The target was a DM10 domain-containing protein from sand flies (Phlebotominae), possibly a single domain of it: MQAINDPEKLIFVALAETDGGLEKRIFLHFYCHDNSIEMIDEKTRKPFLRRIRVDHLTKKDFYVGSRLLIFGRNINIIDYGDSKTKKEL

The starting binder was an antibody Fv: VH: EVQLVQSGAEVKKPGASVKVSCKASGYTFTNVFLHWVRQAPGQGLEWIGGIFPEYGETFYRRKFQGRVTMTADTSTSTVYMELSSLRSEDTAVYYCARDRSVFEIGIEYWGQGTLVTVSS VL: DVQVTQSPSSLSASVGDRVTITCRSSQSSDDPYDYNYYSWYLHKPGKAPQLLIYENDDRASGVPDRFSGSGSGTDFTLTISSLQPEDFATYYCQQDVDNLYTFGQGTKVEIK

Structure prediction before any mutation:
């Protein structure tokens, strides 16, 4: 293992489907080393989804324009969340 | 109705292991994080660890790392907590408990508790 | 490991009093992406704990509006605006950091 490098974390802005068909802006974090994600409400900074593994998704699935289905909700990635992520993709 | 039903009380000797079960019903078992919390006599609540059943991913409080194992059986909607190398200070009521939902954090649903007594 | 300290450890109060319990975390973070949230529980002997407040300031279902949560960073507060007879209990805060839950040591609220 290359322990001298921090694990890669990608940060996106996404629109998450909510009950009633409305969309909510969230930050989507993807942790490359274990294929886990978490989602944070952009406005309130409260959790939208605690960090969990999503073994059926990999780094390749996370890009601007991607449409994901996670626990029955549509998650549409609309932008990069930081400049590091933009450079990496 | 969300229900968490735990196995019955246990009496153990120091050095033994105990395995407590928690059968869940009334929700999609695999989608919600489930915890084990204990309370020793005269003491506060102590989180032991948790499990996300779909992937079997576990998180343990450091003091229990190496002594605790949590597993999930999705076919029976049951979570198990096994605690080994028991000591008298492990005497406590052990609760299984569940967060409000996959989206919301905060333990809302609790089992009835399982008394584990460790005595010589 | 994160440590969570509740204050006070006990208090005596009368029905109708305003009660404030504080919770302080050894973990501090200015990271805007920090995943770090508090819950508050009421616990009575012989019963399972009852969730009062989750995600810092949201009341759980059926919890009266005299209970409120507030705070930011490492300092969080539970306020009971007017104490009722059923509110004499032990209260716990709990912090979630990276899927590790940490309870405070508890605050016993006793009748004066």

The site centred on target residues Arg45 to Asp55, a loop mixing basic and hydrophobic side chains, with Phe71 and several strands alongside. Binder residues are labelled HC (heavy chain) or LC (light chain) and numbered sequentially along each chain; unlabelled residues are the target's. All structures and binding outcomes here were computed, not measured.

## Mutant 1

HC Phe33Glu/Ile105Tyr replaced two residues lying against Arg50, the isoleucine also touching Pro47. Predicted affinity fell sharply, and the starting design stayed the reference, the best so far. No reliable pose emerged, though disrupted packing around Arg50 was a plausible cause.

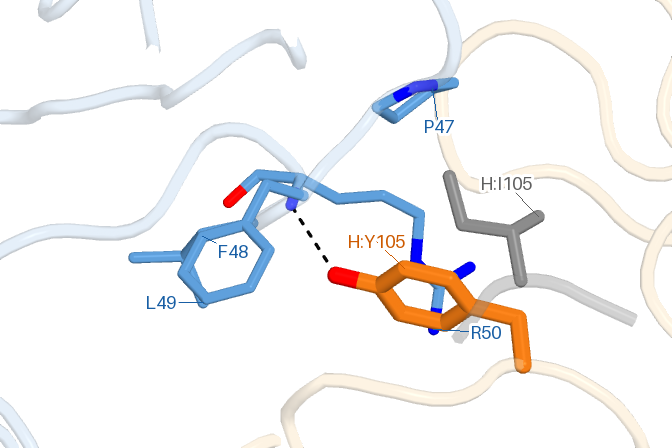
HC Ile105Tyr, with the old side chain gray, the new one orange and target residues Pro47 to Arg50 blue. Each close-up shows one of several predicted models, with close polar atoms joined by dashes; a bond that most other predictions lack is treated as absent in the text.

## Mutant 2

HC Glu54Leu/LC Asp57Gln changed a glutamate that grazed Phe71 and an aspartate salt-bridged to Lys46. Computed binding held level. The leucine packed against Phe71 while the glutamine made no lasting contact, so gain and loss may have cancelled.

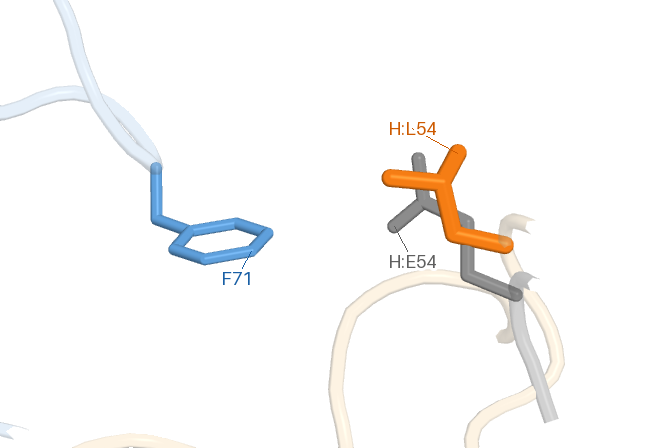
HC Glu54Leu beside target Phe71.

## Mutant 3

In HC Val102Trp/LC Tyr33Ala, the valine had touched Phe71, and the tyrosine Ile11 and His29. The mutant came out behind in the prediction. It could not be placed confidently; tryptophan may have been too bulky, but its effect was not isolated.

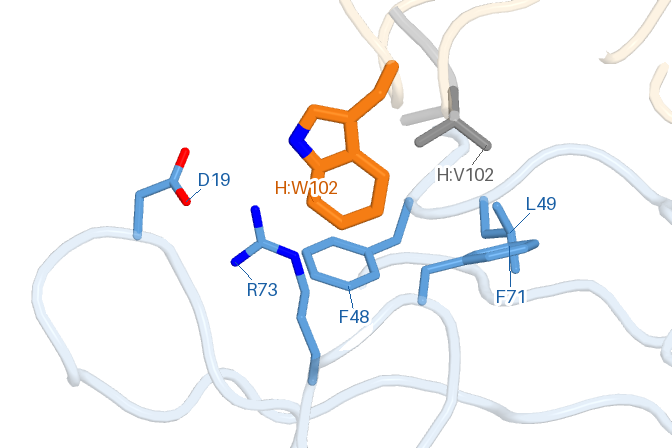
HC Val102Trp with target Phe48, Leu49, Phe71 and Arg73.

## Mutant 4

HC Val102Ile/LC Asp96Tyr altered the same valine on Phe71 and an aspartate at the fringe of Arg50. Predicted affinity rose, and this became the reference. Isoleucine reached Leu49 and Ile52 as well as Phe71, whereas the tyrosine only brushed Arg50 and Arg51. Better filling of the hydrophobic patch was a likely reason, although either mutation could have contributed.

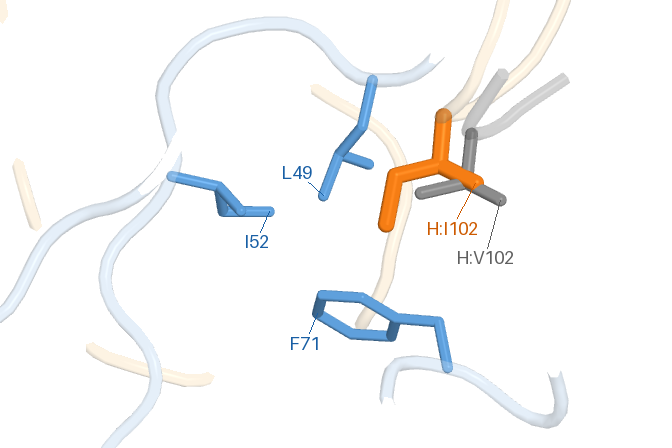
HC Val102Ile among target Leu49, Ile52 and Phe71.

## Mutant 5

LC Glu55Asp/Tyr101Arg shortened a residue resting on Pro47 and replaced a tyrosine that packed against and hydrogen-bonded to Arg50. Computed binding went down. The aspartate still met Pro47, but the arginine put positive charge near Arg50, probably exchanging a favorable contact for repulsion.

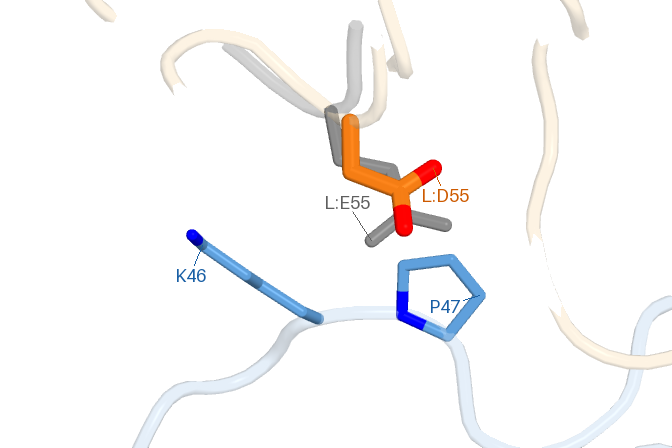
LC Glu55Asp near target Lys46 and Pro47.

## Mutant 6

HC Tyr55Arg/LC Tyr35Trp exchanged two tyrosines, the first packed on Arg53 and bonded to its backbone, the second against Ile40 and Arg45. The prediction hardly moved. The arginine formed a salt bridge with Asp55, perhaps offset by its closeness to Arg53, and the tryptophan lay on Glu38 and Ile40.

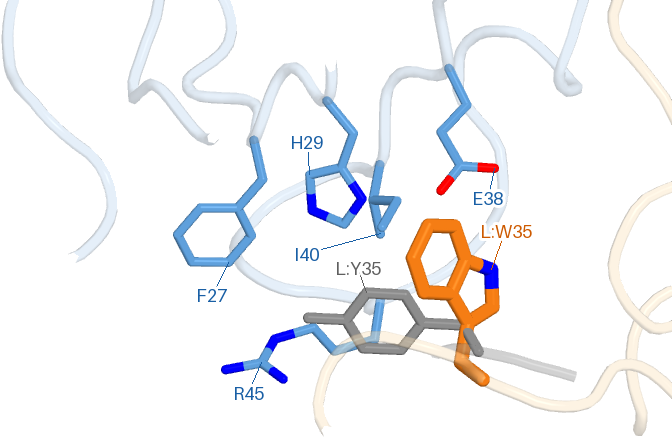
LC Tyr35Trp with target Glu38, Ile40 and Arg45.

## Mutant 7

HC Phe103Met removed a ring that contacted Leu49 and Arg73. Predicted affinity was essentially unchanged. Methionine settled against Phe48 and Arg73, suggesting that a flexible hydrophobic chain could stand in for the ring.

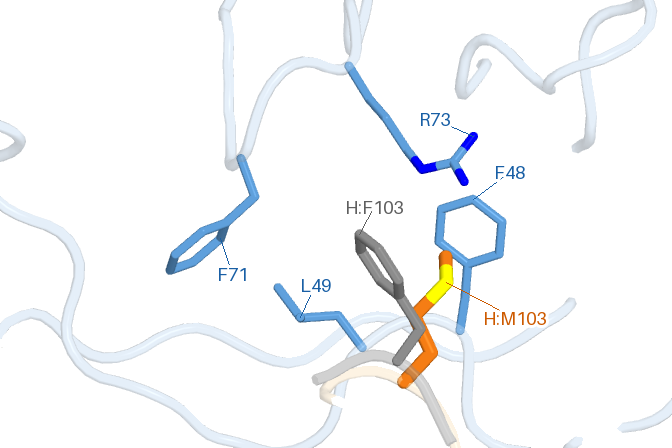
HC Phe103Met among target Phe48, Leu49, Phe71 and Arg73.

## Mutant 8

HC Ile102Pro/LC Tyr96Gly replaced the isoleucine on Leu49, Ile52 and Phe71 and the tyrosine skimming Arg50 and Arg51. Predicted affinity fell. Proline scarcely reached Leu49, glycine held no contact, and LC Tyr37 lost its hold on Arg45 and Lys46. Reduced packing and altered loop shapes could both have mattered.

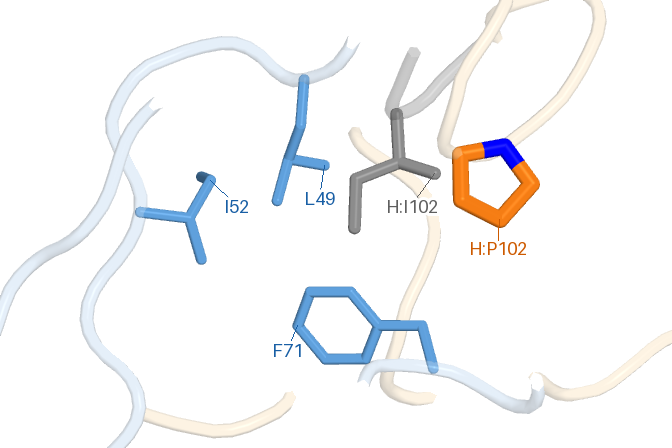
HC Ile102Pro with target Leu49, Ile52 and Phe71.

## Mutant 9

HC Tyr55Asn/Glu57Gln changed two neighbors of Arg53: the tyrosine packed on it and bonded to its backbone, while the glutamate hardly met it. The pair came out ahead in the prediction and became the reference. Both amides now packed against Arg53 and hydrogen-bonded to its backbone, suggesting that neutral polar groups suited this loop edge.

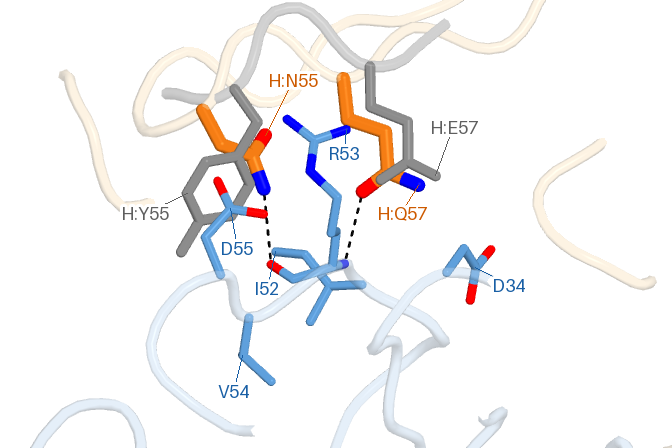
HC Tyr55Asn/Glu57Gln with target Asp34 and Ile52 to Asp55.

## Mutant 10

HC Phe33Gln/LC Asp57Trp took away a ring on Arg50 and Ile52 and a salt bridge to Lys46. Computed binding went down steeply. Glutamine only grazed Arg50, and tryptophan found no stable partner. Since mutant 2 had tolerated losing that bridge, suspicion fell on the lost HC packing, though the tryptophan was not cleared.

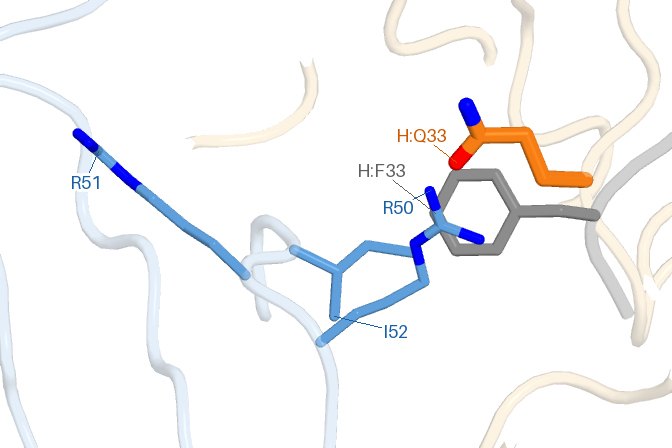
HC Phe33Gln beside target Arg50, Arg51 and Ile52.

## Mutant 11

In LC Pro32Ile/Tyr33Ser, the proline had no regular contact, while the tyrosine covered Ile11, Phe27 and His29. The mutant drew level with the reference in the prediction. Neither new residue engaged the target steadily, so the ring's packing apparently added little.

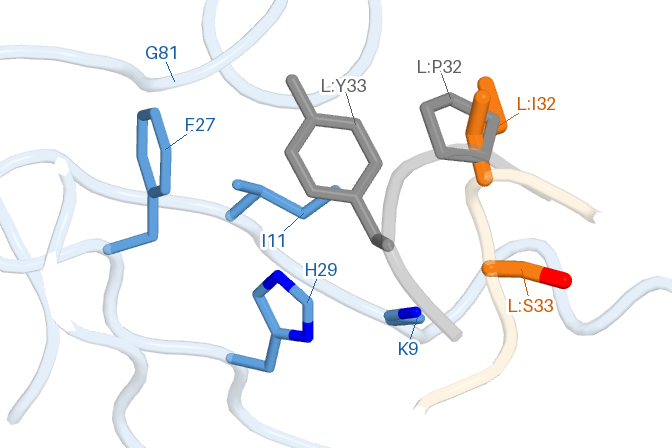
LC Pro32Ile/Tyr33Ser near target Ile11, Phe27 and His29.

## Mutant 12

HC Ile102Phe/LC Tyr33Thr replaced the isoleucine, then on Leu49 and Phe71, and that same tyrosine. Computed binding stayed about the same. Phenylalanine kept both partners, apparently an adequate substitute. Threonine touched Ile11 and hydrogen-bonded to Lys9, which also gained a salt bridge from LC Asp34, but LC Asp98 neared the like-charged Glu38.

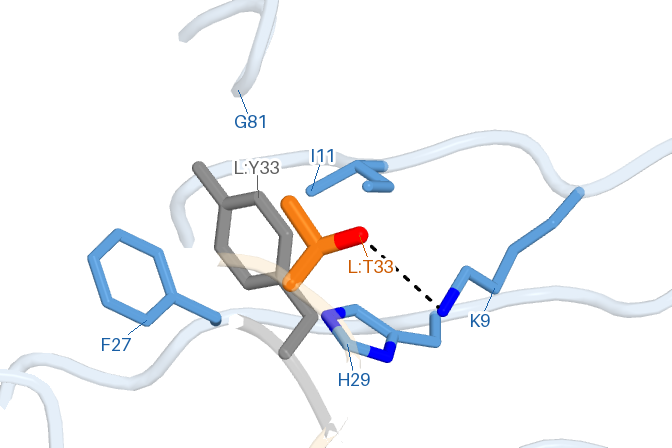
LC Tyr33Thr with target Lys9, Ile11, Phe27 and His29.

## Mutant 13

HC Phe33Val/LC Tyr35Pro removed one ring from Arg50 and Ile52 and another from Ile40 and Arg45. Computed binding went up, making this the reference. Valine retained Arg50, proline retained Ile40, and HC Ile102 gained packing and a backbone-to-backbone hydrogen bond with Arg50. The smaller nonpolar residues may together have let the loops seat more closely.

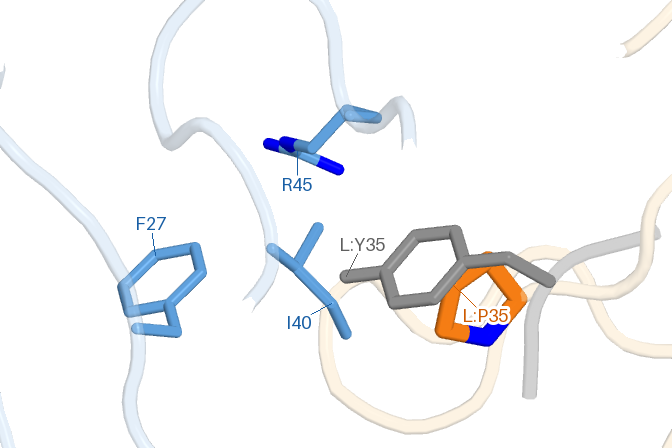
LC Tyr35Pro near target Phe27, Ile40 and Arg45.

## Mutant 14

HC Phe52Trp/Asn55Arg enlarged a ring on Ile52 and Phe71 and replaced an asparagine hydrogen-bonded to Arg53 and Asp55. It came out far behind in the prediction. Tryptophan kept the ring's partners and arginine bridged to Asp55, but the bonds to Arg53 vanished. Arginine had been tolerated in place of tyrosine in mutant 6, so the cost may have lain in losing asparagine's bonds or in tryptophan's bulk.

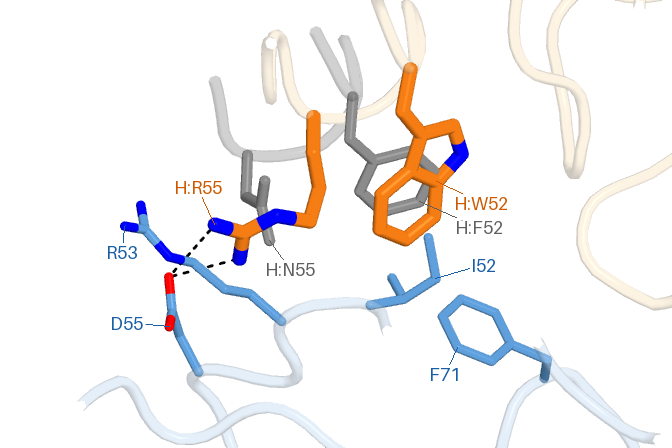
HC Phe52Trp/Asn55Arg with target Ile52, Arg53, Asp55 and Phe71.

## Mutant 15

LC Tyr33Ser, alone this time, changed a residue that packed on Ile11 and Phe27 and hydrogen-bonded to Lys9, His29 and Gly81. Predicted affinity held steady. Serine kept only the bond from its backbone to Lys9, implying that the ring was dispensable.

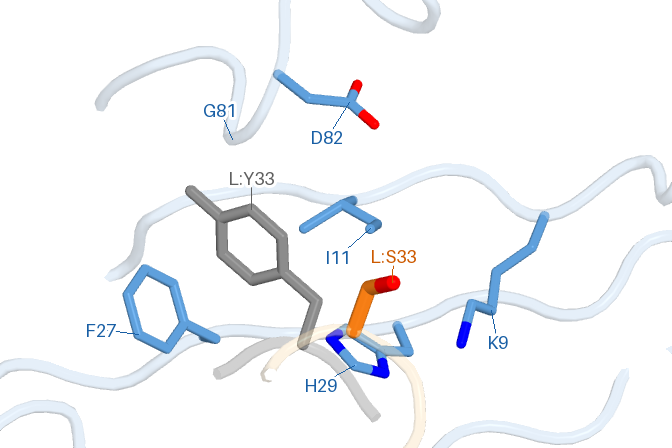
LC Tyr33Ser with target Lys9, Ile11, Phe27, His29 and Gly81.

## Mutant 16

LC Tyr33Ala/Asp98Asn trimmed the same tyrosine and neutralized an aspartate in slight contact with Arg51. There was no clear shift in computed binding. Alanine preserved the backbone bond to Lys9, and asparagine merely brushed Ala3, Tyr31 and Arg51. Both side chains seemed peripheral.

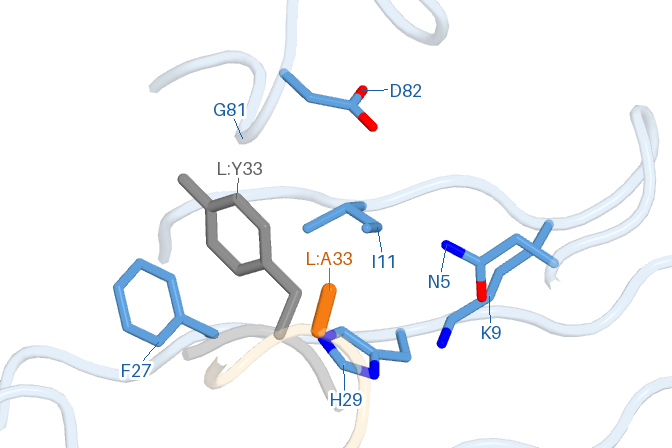
LC Tyr33Ala near target Lys9, Ile11, Phe27 and His29.

## Mutant 17

HC Gln57Phe replaced the amide that lay against Arg53 and bonded to its backbone. Predicted affinity rose, and the mutation was kept. The ring contacted Asp34, Ser36, Ile52 and Arg53. This broader packing probably outweighed the lost hydrogen bond and some contacts shed by HC Ile102 and HC Phe103.

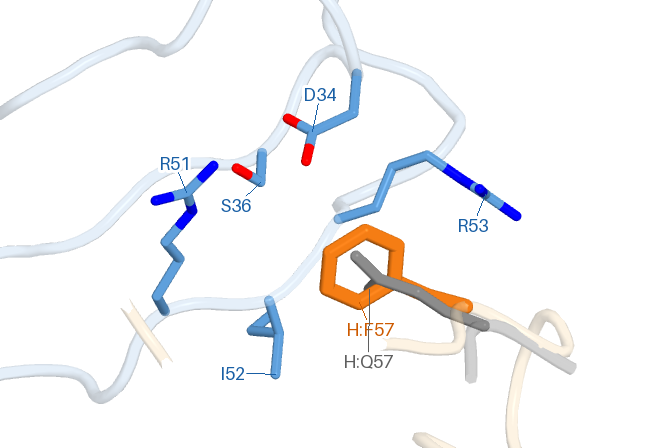
HC Gln57Phe among target Asp34, Ser36, Ile52 and Arg53.

## The resulting design

Mutant 17 was best overall, far ahead of the start in the prediction. It carried HC Phe33Val/Tyr55Asn/Glu57Phe/Val102Ile and LC Tyr35Pro/Asp96Tyr, and its interface was modelled with confidence.

Its sequence was: VH: EVQLVQSGAEVKKPGASVKVSCKASGYTFTNVVLHWVRQAPGQGLEWIGGIFPENGFTFYRRKFQGRVTMTADTSTSTVYMELSSLRSEDTAVYYCARDRSIFEIGIEYWGQGTLVTVSS VL: DVQVTQSPSSLSASVGDRVTITCRSSQSSDDPYDPNYYSWYLHKPGKAPQLLIYENDDRASGVPDRFSGSGSGTDFTLTISSLQPEDFATYYCQQYVDNLYTFGQGTKVEIK

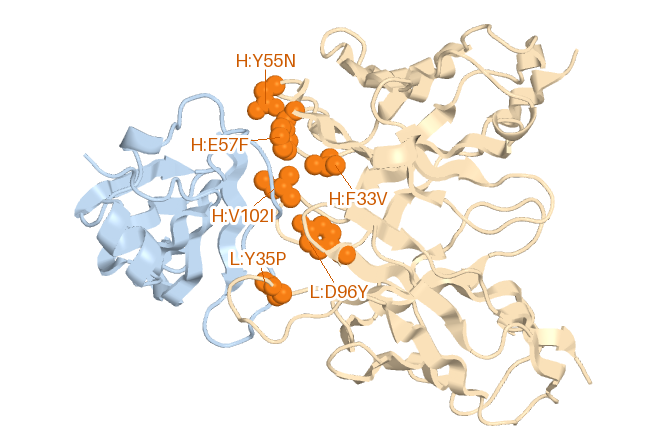
The final complex, with the target pale blue, the binder pale orange and side chains differing from the start as orange spheres.

The predictions favored a binder that enclosed Arg50, with a salt bridge from HC Asp99, a hydrogen bond from LC Tyr101 and nonpolar packing from HC Val33 and HC Ile105. The patch of Leu49, Ile52 and Phe71 suited hydrophobic residues: phenylalanine at HC 52, isoleucine or phenylalanine at HC 102, and phenylalanine or methionine nearby at HC 103. Around Arg53, the favored combination was a small hydrogen-bonding amide at HC 55 and an aromatic ring at HC 57, the only gain traced to a single mutation.

LC Tyr37 and the acidic LC residues 55, 57 and 58 held the stretch from Arg45 to Pro47, although the LC 57 salt bridge appeared expendable. Proline sufficed against Ile40 at LC 35, and LC 33 accepted small residues. The warnings all came from paired mutations, so they were less certain: the predictions argued against polar residues at HC 33, positive charge at LC 101, proline or tryptophan at HC 102, and tryptophan at HC 52 combined with arginine at HC 55.